# A nanobody against the FdxN element excision controlling factor protein

The target was the FdxN element excision controlling factor protein from Cyanobacteriota, or possibly one domain of it. The site spanned several strands and their neighboring loops and helices, mixing aromatic, small and charged residues.

Target sequence: MDRVSEYRQIICQFLKDFSKDDPDARLIFDKERDRYLVLHSGWRNDYRFYGCAIHLDLIDGKVWIQQNSTEVMVDRDLEKLGVSPKDIILGFRSPEVRERLAALR

Starting nanobody (VHH): QVQLVESGGGLVQPGGSLRLSCAASGRAKYSAGRNWVRQPPGKGLEWVSGIGLSTGDTTYADSVEGRFTIIRDNDKKMVYLQMTSLKTEDTAVYYCARTYVGTTRLDYEGQGTQVTVSS

Backbone model:
């Protein structure tokens, strides 16, 4: 299995596991464009919650963390599942911040 | 359900230091952030500081910036507020609060922890 196919499987399994037994989680997998999301949607009494909990893109062999509004350390968990640290991009950071973070590695 | 429990308050002299703790029990997977808010005697709630649990990004109210530091330890499910150079106006009940995904509403249900700054 090539690296891109392996990363795709890791991403999908990770998000499925994150959402397991959660009726308020909505998995959205666009495998044609490699966009993978968990929406958190529901009600708490009269209070509406609706938002993207996790958004991962697979772009040019790299896993972009575009959004993580959870307590989960997604980058750490992806590394444990087999994504090389060099292939993980913090998409929620500006390009300038990403350059500074790369220089410190 | 997540429960947040505050601790670490006490009586301290002006200029002193305290470290507040916020322990989370249960599952808080949709918590985008953790915040400290405070209620001075006879006044409403005032936001103090916040931290993104996954990003580590910190924010502070102008009145505490430079004196307070918010710190996370996700492995222990803890958030701390390190307070230094305390002033009498910092006297308040301090609450730990969470932010849900897709909202700016702060949820807090703990009893809070009393900080009293006086001579």
């Amino acid at each position: 299995m090539d690296r891109v196919s392996e990363y795709r499987q890791i991403i999908c399994q990770f998000l499925k596991d994150f959402s397991k037994d959660d009726p308020d989680a909505r998995l959205i997998f666009d495998k044609e464009r490699d966009r993978y999301l968990v929406l958190h949607s529901g009600w708490r009494n009269d209070y509406r919650f609706y938002g993207c909990a996790i958004h991962l893109d697979l772009i040019d062999g790299k896993v972009w963390i575009q959004q993580n509004s959870t307590e989960v350390m997604v980058d750490r968990d992806l590394e444990k599942l087999g994504v090389s640290p060099k292939d993980i991009i913090l998409g929620f950071r500006s390009p300038e911040v990403r350059e500074r973070l790369a220089a410190l590695r | 359900q997540v429960q947040l429990v505050e601790s670490g308050g006490g009586l301290v002299q002006p200029g002193g230091s305290l470290r507040l703790s916020c322990a989370a029990s249960g599952r808080a997977k949709y918590s985008a952030g953790r915040n400290w808010v405070r209620q001075p005697p006879g006044k409403g709630l005032e936001w103090v500081s916040g931290i993104g649990l996954s990003t580590g990004d910190t924010t502070y109210a102008d009145s505490v910036e430079g004196r307070f530091t918010i710190i996370r330890d996700n492995d222990k499910k803890m958030v701390y507020l390190q307070m230094t150079s305390l002033k009498t106006e910092d006297t308040a009940v301090y609450y730990c609060a969470r932010t849900y995904v897709g909202t700016t509403r702060l949820d807090y249900e703990g009893q809070g922890t009393q900080v009293t700054v006086s001579s």

All structures and outcomes here came from computational prediction, and no binding was measured in an experiment. Numbering runs sequentially along each chain rather than by an antibody scheme, and residues belong to the nanobody unless marked as the target's. Each round made replacements in the best design so far, called the template, and was compared with it.

## The CDR3 loop and the target's strands

Round 1 made Y100L+D107E. Y100 had rested against target R44 and hydrogen-bonded to it, while D107 formed a salt bridge with the same arginine. The pair ranked better and became the template. L100 now lay against target H40 and F49, and E107 kept the bridge while adding a hydrogen bond to target Y47. The backbones of V101 and G102 gained bonds to target H40 and Y50, respectively. The loop probably sat more snugly on the strands, though neither replacement could be credited alone.

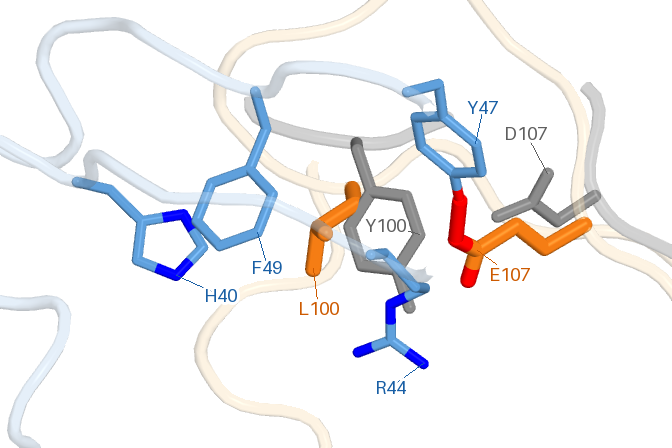
Y100L+D107E with target H40, R44, Y47 and F49, showing old side chains in gray, new ones in orange and target residues in blue. Each close-up shows one of several predicted models, with close polar atoms joined by dashes; the discussion ignores those that don't recur across predictions.

## Around target E71 and R44

Round 2 tried L53K in CDR2, where leucine had leaned on target E71. The design ranked far worse. Lysine lay against target N68 and S69 without forming a salt bridge to the glutamate, and K29, Y30 and A32 each lost contacts. Leucine may have helped to seat the neighboring CDR1 loop.

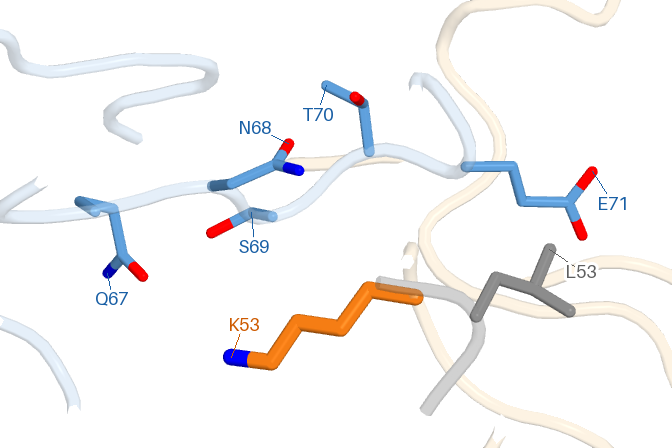
L53K beside target Q67, N68, S69, T70 and E71.

In round 3, E107W replaced the glutamate bonded to target R44 and Y47. It ranked about the same, so E107 stayed. Tryptophan touched both residues without those polar bonds, while contacts shifted in CDR1 and CDR2. Its broad ring may have compensated for the missing charge pair.

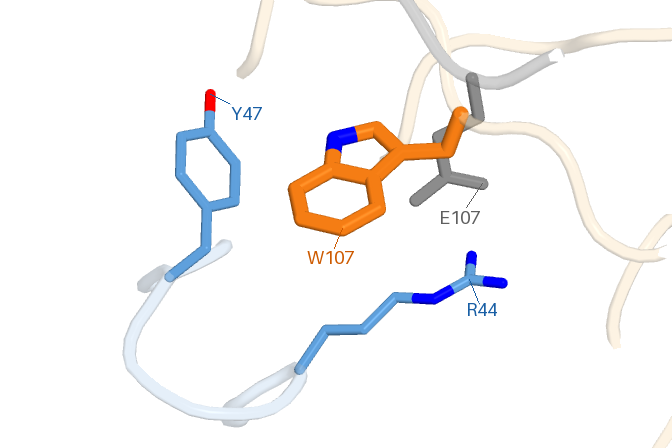
E107W with target R44 and Y47.

Round 4 introduced K29L. The lysine had lain against target F18, hydrogen-bonded to its backbone, and shared a backbone bond with target E71. This variant ranked worse. Leucine preserved all but the bond to target F18, and V101 lost its bond to target H40. Lysine's polar tip probably supplied an anchor that a hydrocarbon could not.

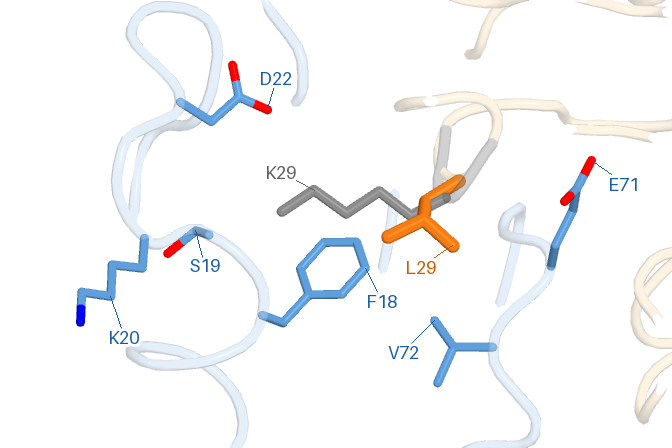
K29L near target F18, D22 and E71.

## Along target Y47 to G51

Round 5 combined G102S+R105Q. G102 had bonded backbone to backbone with target Y50, and R105 had rested on target Y47. The combination ranked worse. Both new residues only grazed those partners, and V101 lost its bond to target H40. Either replacement might have eased the loop off the strands.

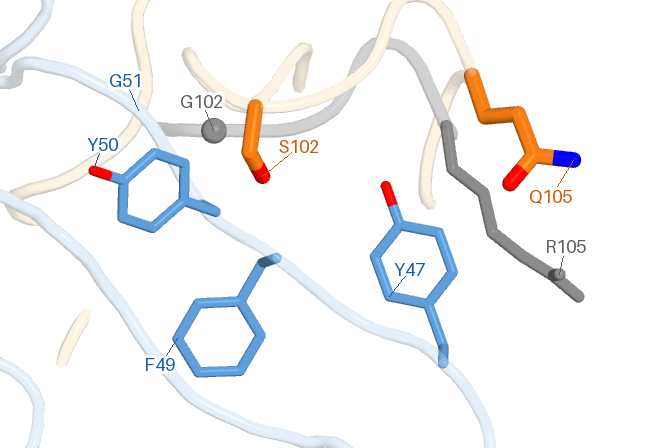
G102S+R105Q with target Y47, F49, Y50 and G51.

Round 6 changed the same partners of target Y50 and Y47 through G102P+R105K. It too ranked worse. K105 still touched target Y47, but P102 met target G51 without the former backbone bond, and L100 lost its packing. Proline restricts the backbone and lacks an amide hydrogen. Together with the serine result, this suggested that the close approach depended on glycine's small size and flexibility.

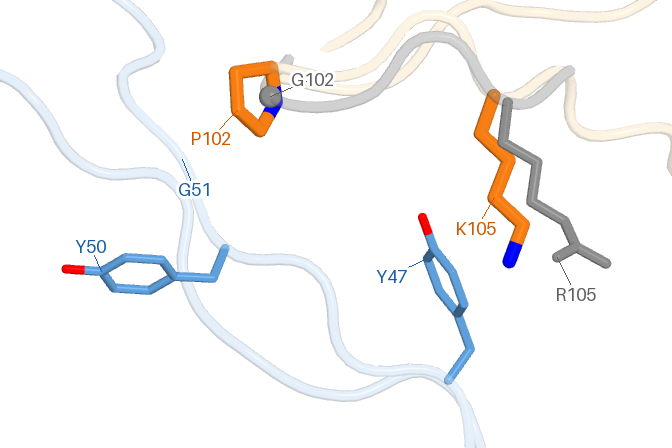
G102P+R105K near target Y47, Y50 and G51, with the old binder laid onto the new pose.

L100K+R105K followed in round 7, altering the leucine on target H40 and F49 and the arginine on target Y47. The result ranked worse. K100 sat near the positive charge of target R44, K105 had no lasting contact, and the backbone bonds of V101 and G102 disappeared. Repulsion in place of nonpolar packing was a plausible cause, although L100K was not tested alone.

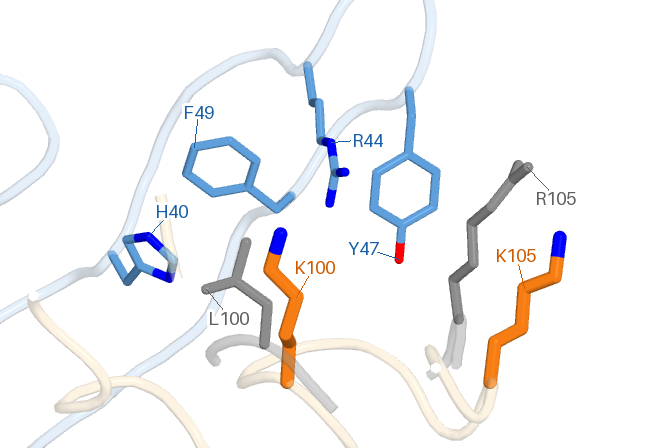
L100K+R105K with target H40, R44, Y47 and F49.

## CDR2 and the tip of CDR3

Round 8 made T55E+G102F. T55 had touched target F92 and bonded through its backbone to target R93, while G102 held the backbone of target Y50. The design ranked far worse. No reliable placement of the nanobody emerged, so contacts could not explain the result. Crowding by a ring in glycine's place was one possibility.

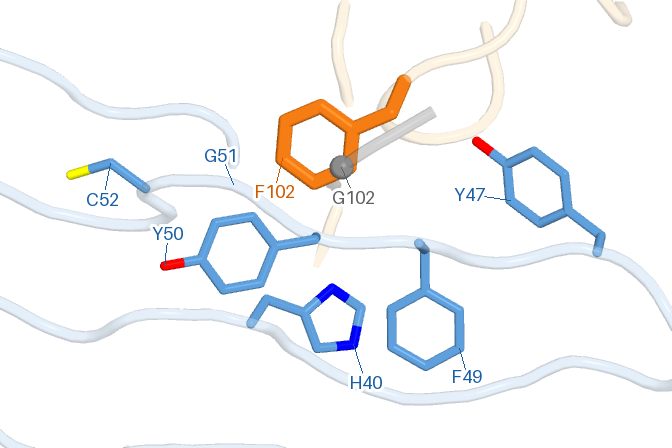
G102F among target H40, Y47, F49, Y50, G51 and C52.

Round 9 paired L53F+V101Q. L53 had contacted target E71, and V101 had nestled among target H40, A53, S69 and T70. This pair ranked worse. F53 retained its partner and Q101 added a hydrogen bond to the backbone of target C52, but A32 and S54 lost packing against target S69 and N68. The larger side chains may have displaced their neighbors, outweighing the new bond.

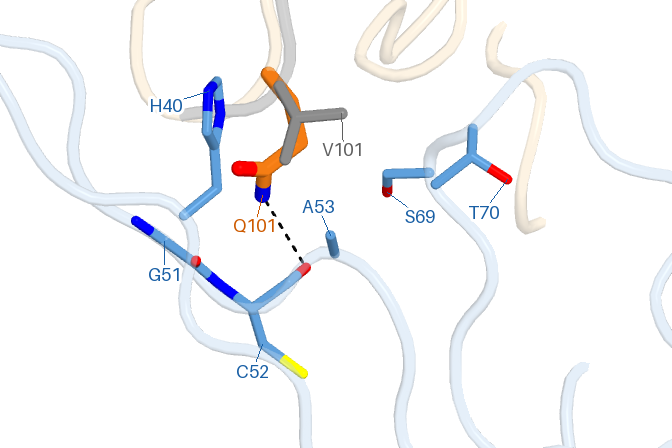
V101Q with target H40, G51, C52, A53, S69 and T70.

## CDR1 and the surface around target A53

In round 10, Y30W replaced a tyrosine that touched target F18, D22, H40 and A53 and hydrogen-bonded to the aspartate. The ranking was essentially unchanged, and Y30 was retained. Tryptophan reproduced those contacts and also reached target A25. Either aromatic side chain with a hydrogen-bond donor apparently suited this spot.

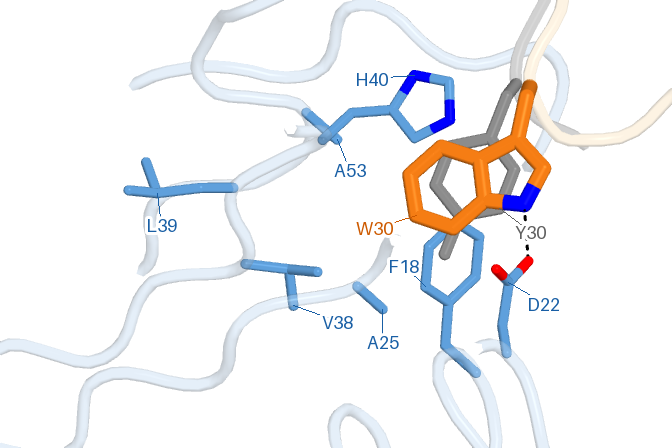
Y30W among target F18, D22, A25, H40 and A53.

Round 11 tested A32F, at an alanine lying against target S69. It ranked worse. Phenylalanine still touched the serine, but T103 left target F49 and E107 lost its bond to target Y47. The added bulk seemed to disturb the seating of CDR3.

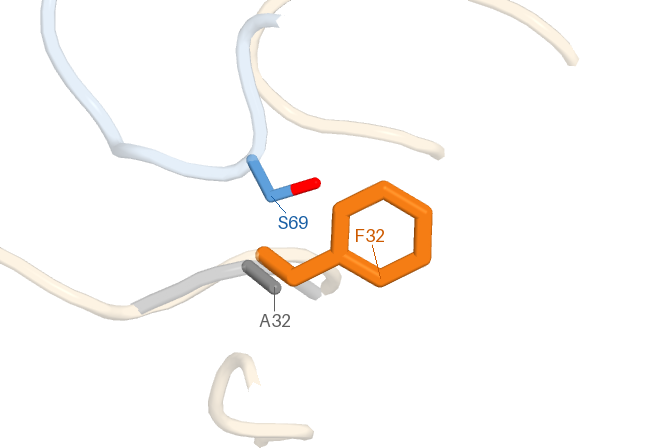
A32F beside target S69.

Round 12 brought K29L+V101E, changing the lysine bonded to target F18 and E71 and the valine against target H40, A53, S69 and T70. The variant ranked far worse and yielded no dependable model of the complex. K29L had already been unfavorable alone, and burying a charge at position 101 probably added to the cost.

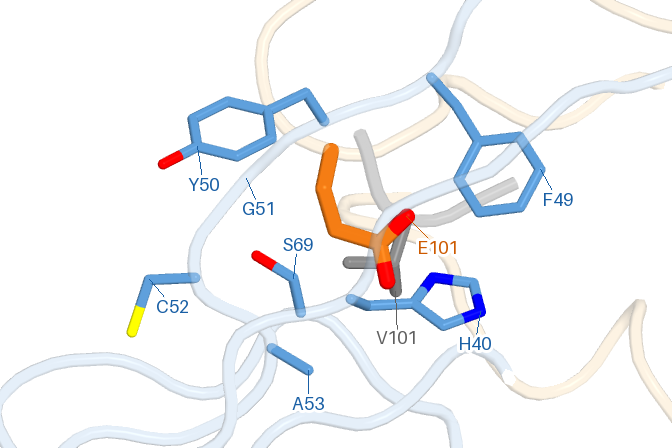
V101E near target H40, F49, G51, A53 and S69.

## The target's loops and charged residues

Round 13 made S31G+D57N. S31 had shared a backbone bond with target E71, and D57 a salt bridge with target R93. These replacements ranked far worse, leaving the nanobody's position uncertain. Removing the charge or loosening CDR1 with glycine could have been responsible.

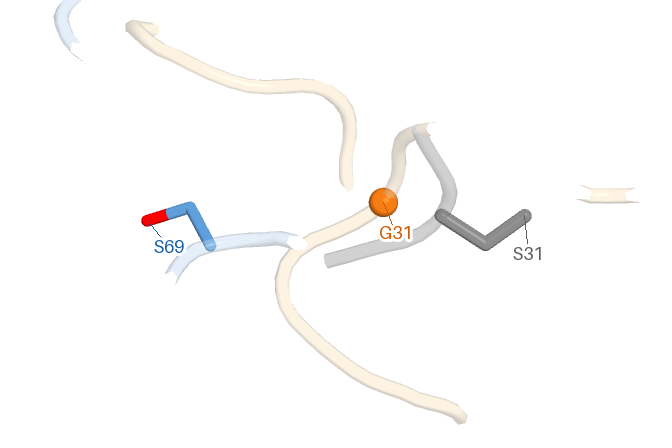
S31G with target S69.

In round 14, T55D+E107D altered the threonine at target F92 and R93 and shortened the glutamate at target R44 and Y47. The design ranked far worse, with no trustworthy arrangement to inspect. D107 had been accommodated in the starting design, and round 8 had also placed an acid at position 55. Suspicion therefore fell on a charge beside target F92, without proof.

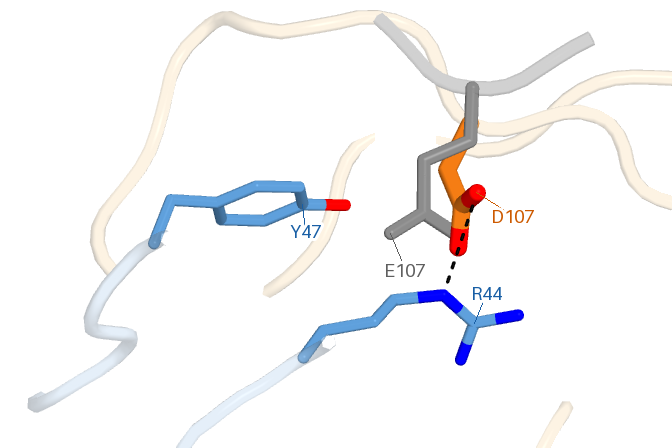
E107D with target R44 and Y47.

Round 15 introduced A28T, where alanine had only brushed target E71. It ranked better and was carried forward. Threonine hydrogen-bonded to that glutamate, and K77 regained a salt bridge with it. A small hydroxyl-bearing side chain likely turned a marginal contact into a useful one.

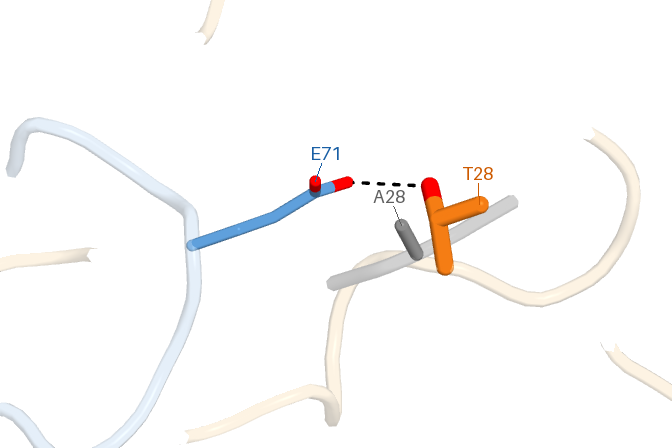
A28T beside target E71.

Round 16 combined S31T+S54G. S31 had bonded to the backbone of target E71, while S54 touched target N68 and bonded to its backbone. The pair ranked better and became the template. G54 formed a backbone bond with target T70, whereas T31 only skimmed the target and K29 lost its backbone bond to target E71. Glycine may have let CDR2 fit the target loop more closely, but its effect was not separated from threonine's.

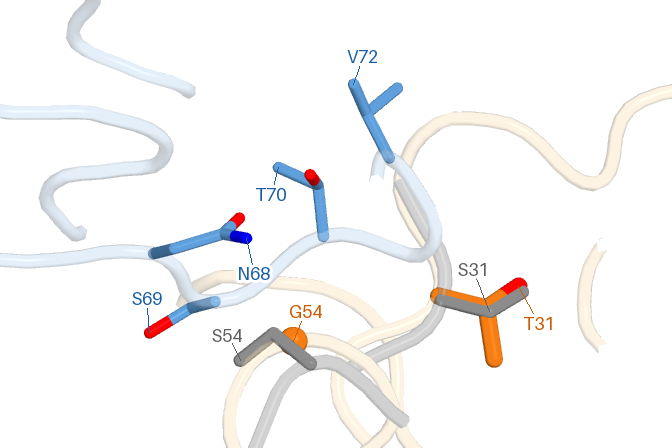
S31T+S54G with target N68, S69, T70 and V72.

## The whole interface

The best design carried A28T+S31T+S54G+Y100L+D107E. It ranked far better than the start, and its predicted interface was moderately confident.

Final sequence: QVQLVESGGGLVQPGGSLRLSCAASGRTKYTAGRNWVRQPPGKGLEWVSGIGLGTGDTTYADSVEGRFTIIRDNDKKMVYLQMTSLKTEDTAVYYCARTLVGTTRLEYEGQGTQVTVSS

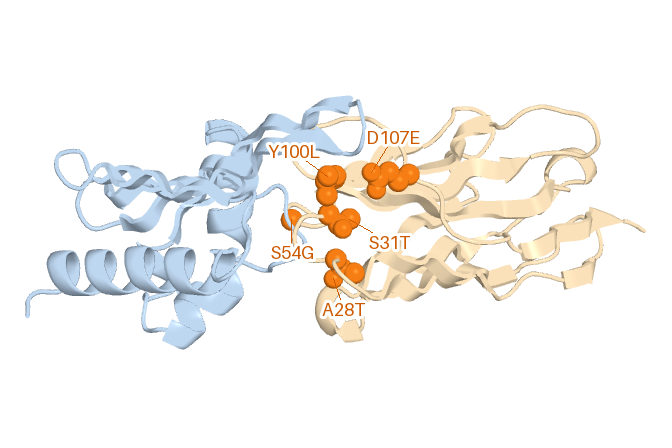
The final complex, with the target in pale blue, the binder in pale orange and side chains that differ from the start as orange spheres.

The predictions favored a CDR3 lying close along the target's strands, with nonpolar L100 on target H40 and F49, compact V101 beside target A53, and G102 bonded to the backbone of target Y50. T103 and R105 covered target Y47, and either glutamate or tryptophan at position 107 could span target R44 and Y47.

In CDR1, they favored a small hydroxyl side chain at 28 for target E71, lysine at 29 for target F18, an aromatic hydrogen-bond donor at 30 and a small residue at 32. In CDR2, the preferred set was L53, G54 (introduced with T31), an uncharged T55 at target F92 and an acidic D57 facing target R93.

Single replacements argued against lysine at 53, leucine at 29 and a bulky ring at 32. Paired replacements argued, less directly, against a positive charge at 100, a longer polar side chain at 101, any departure from glycine at 102 and an acid at 55.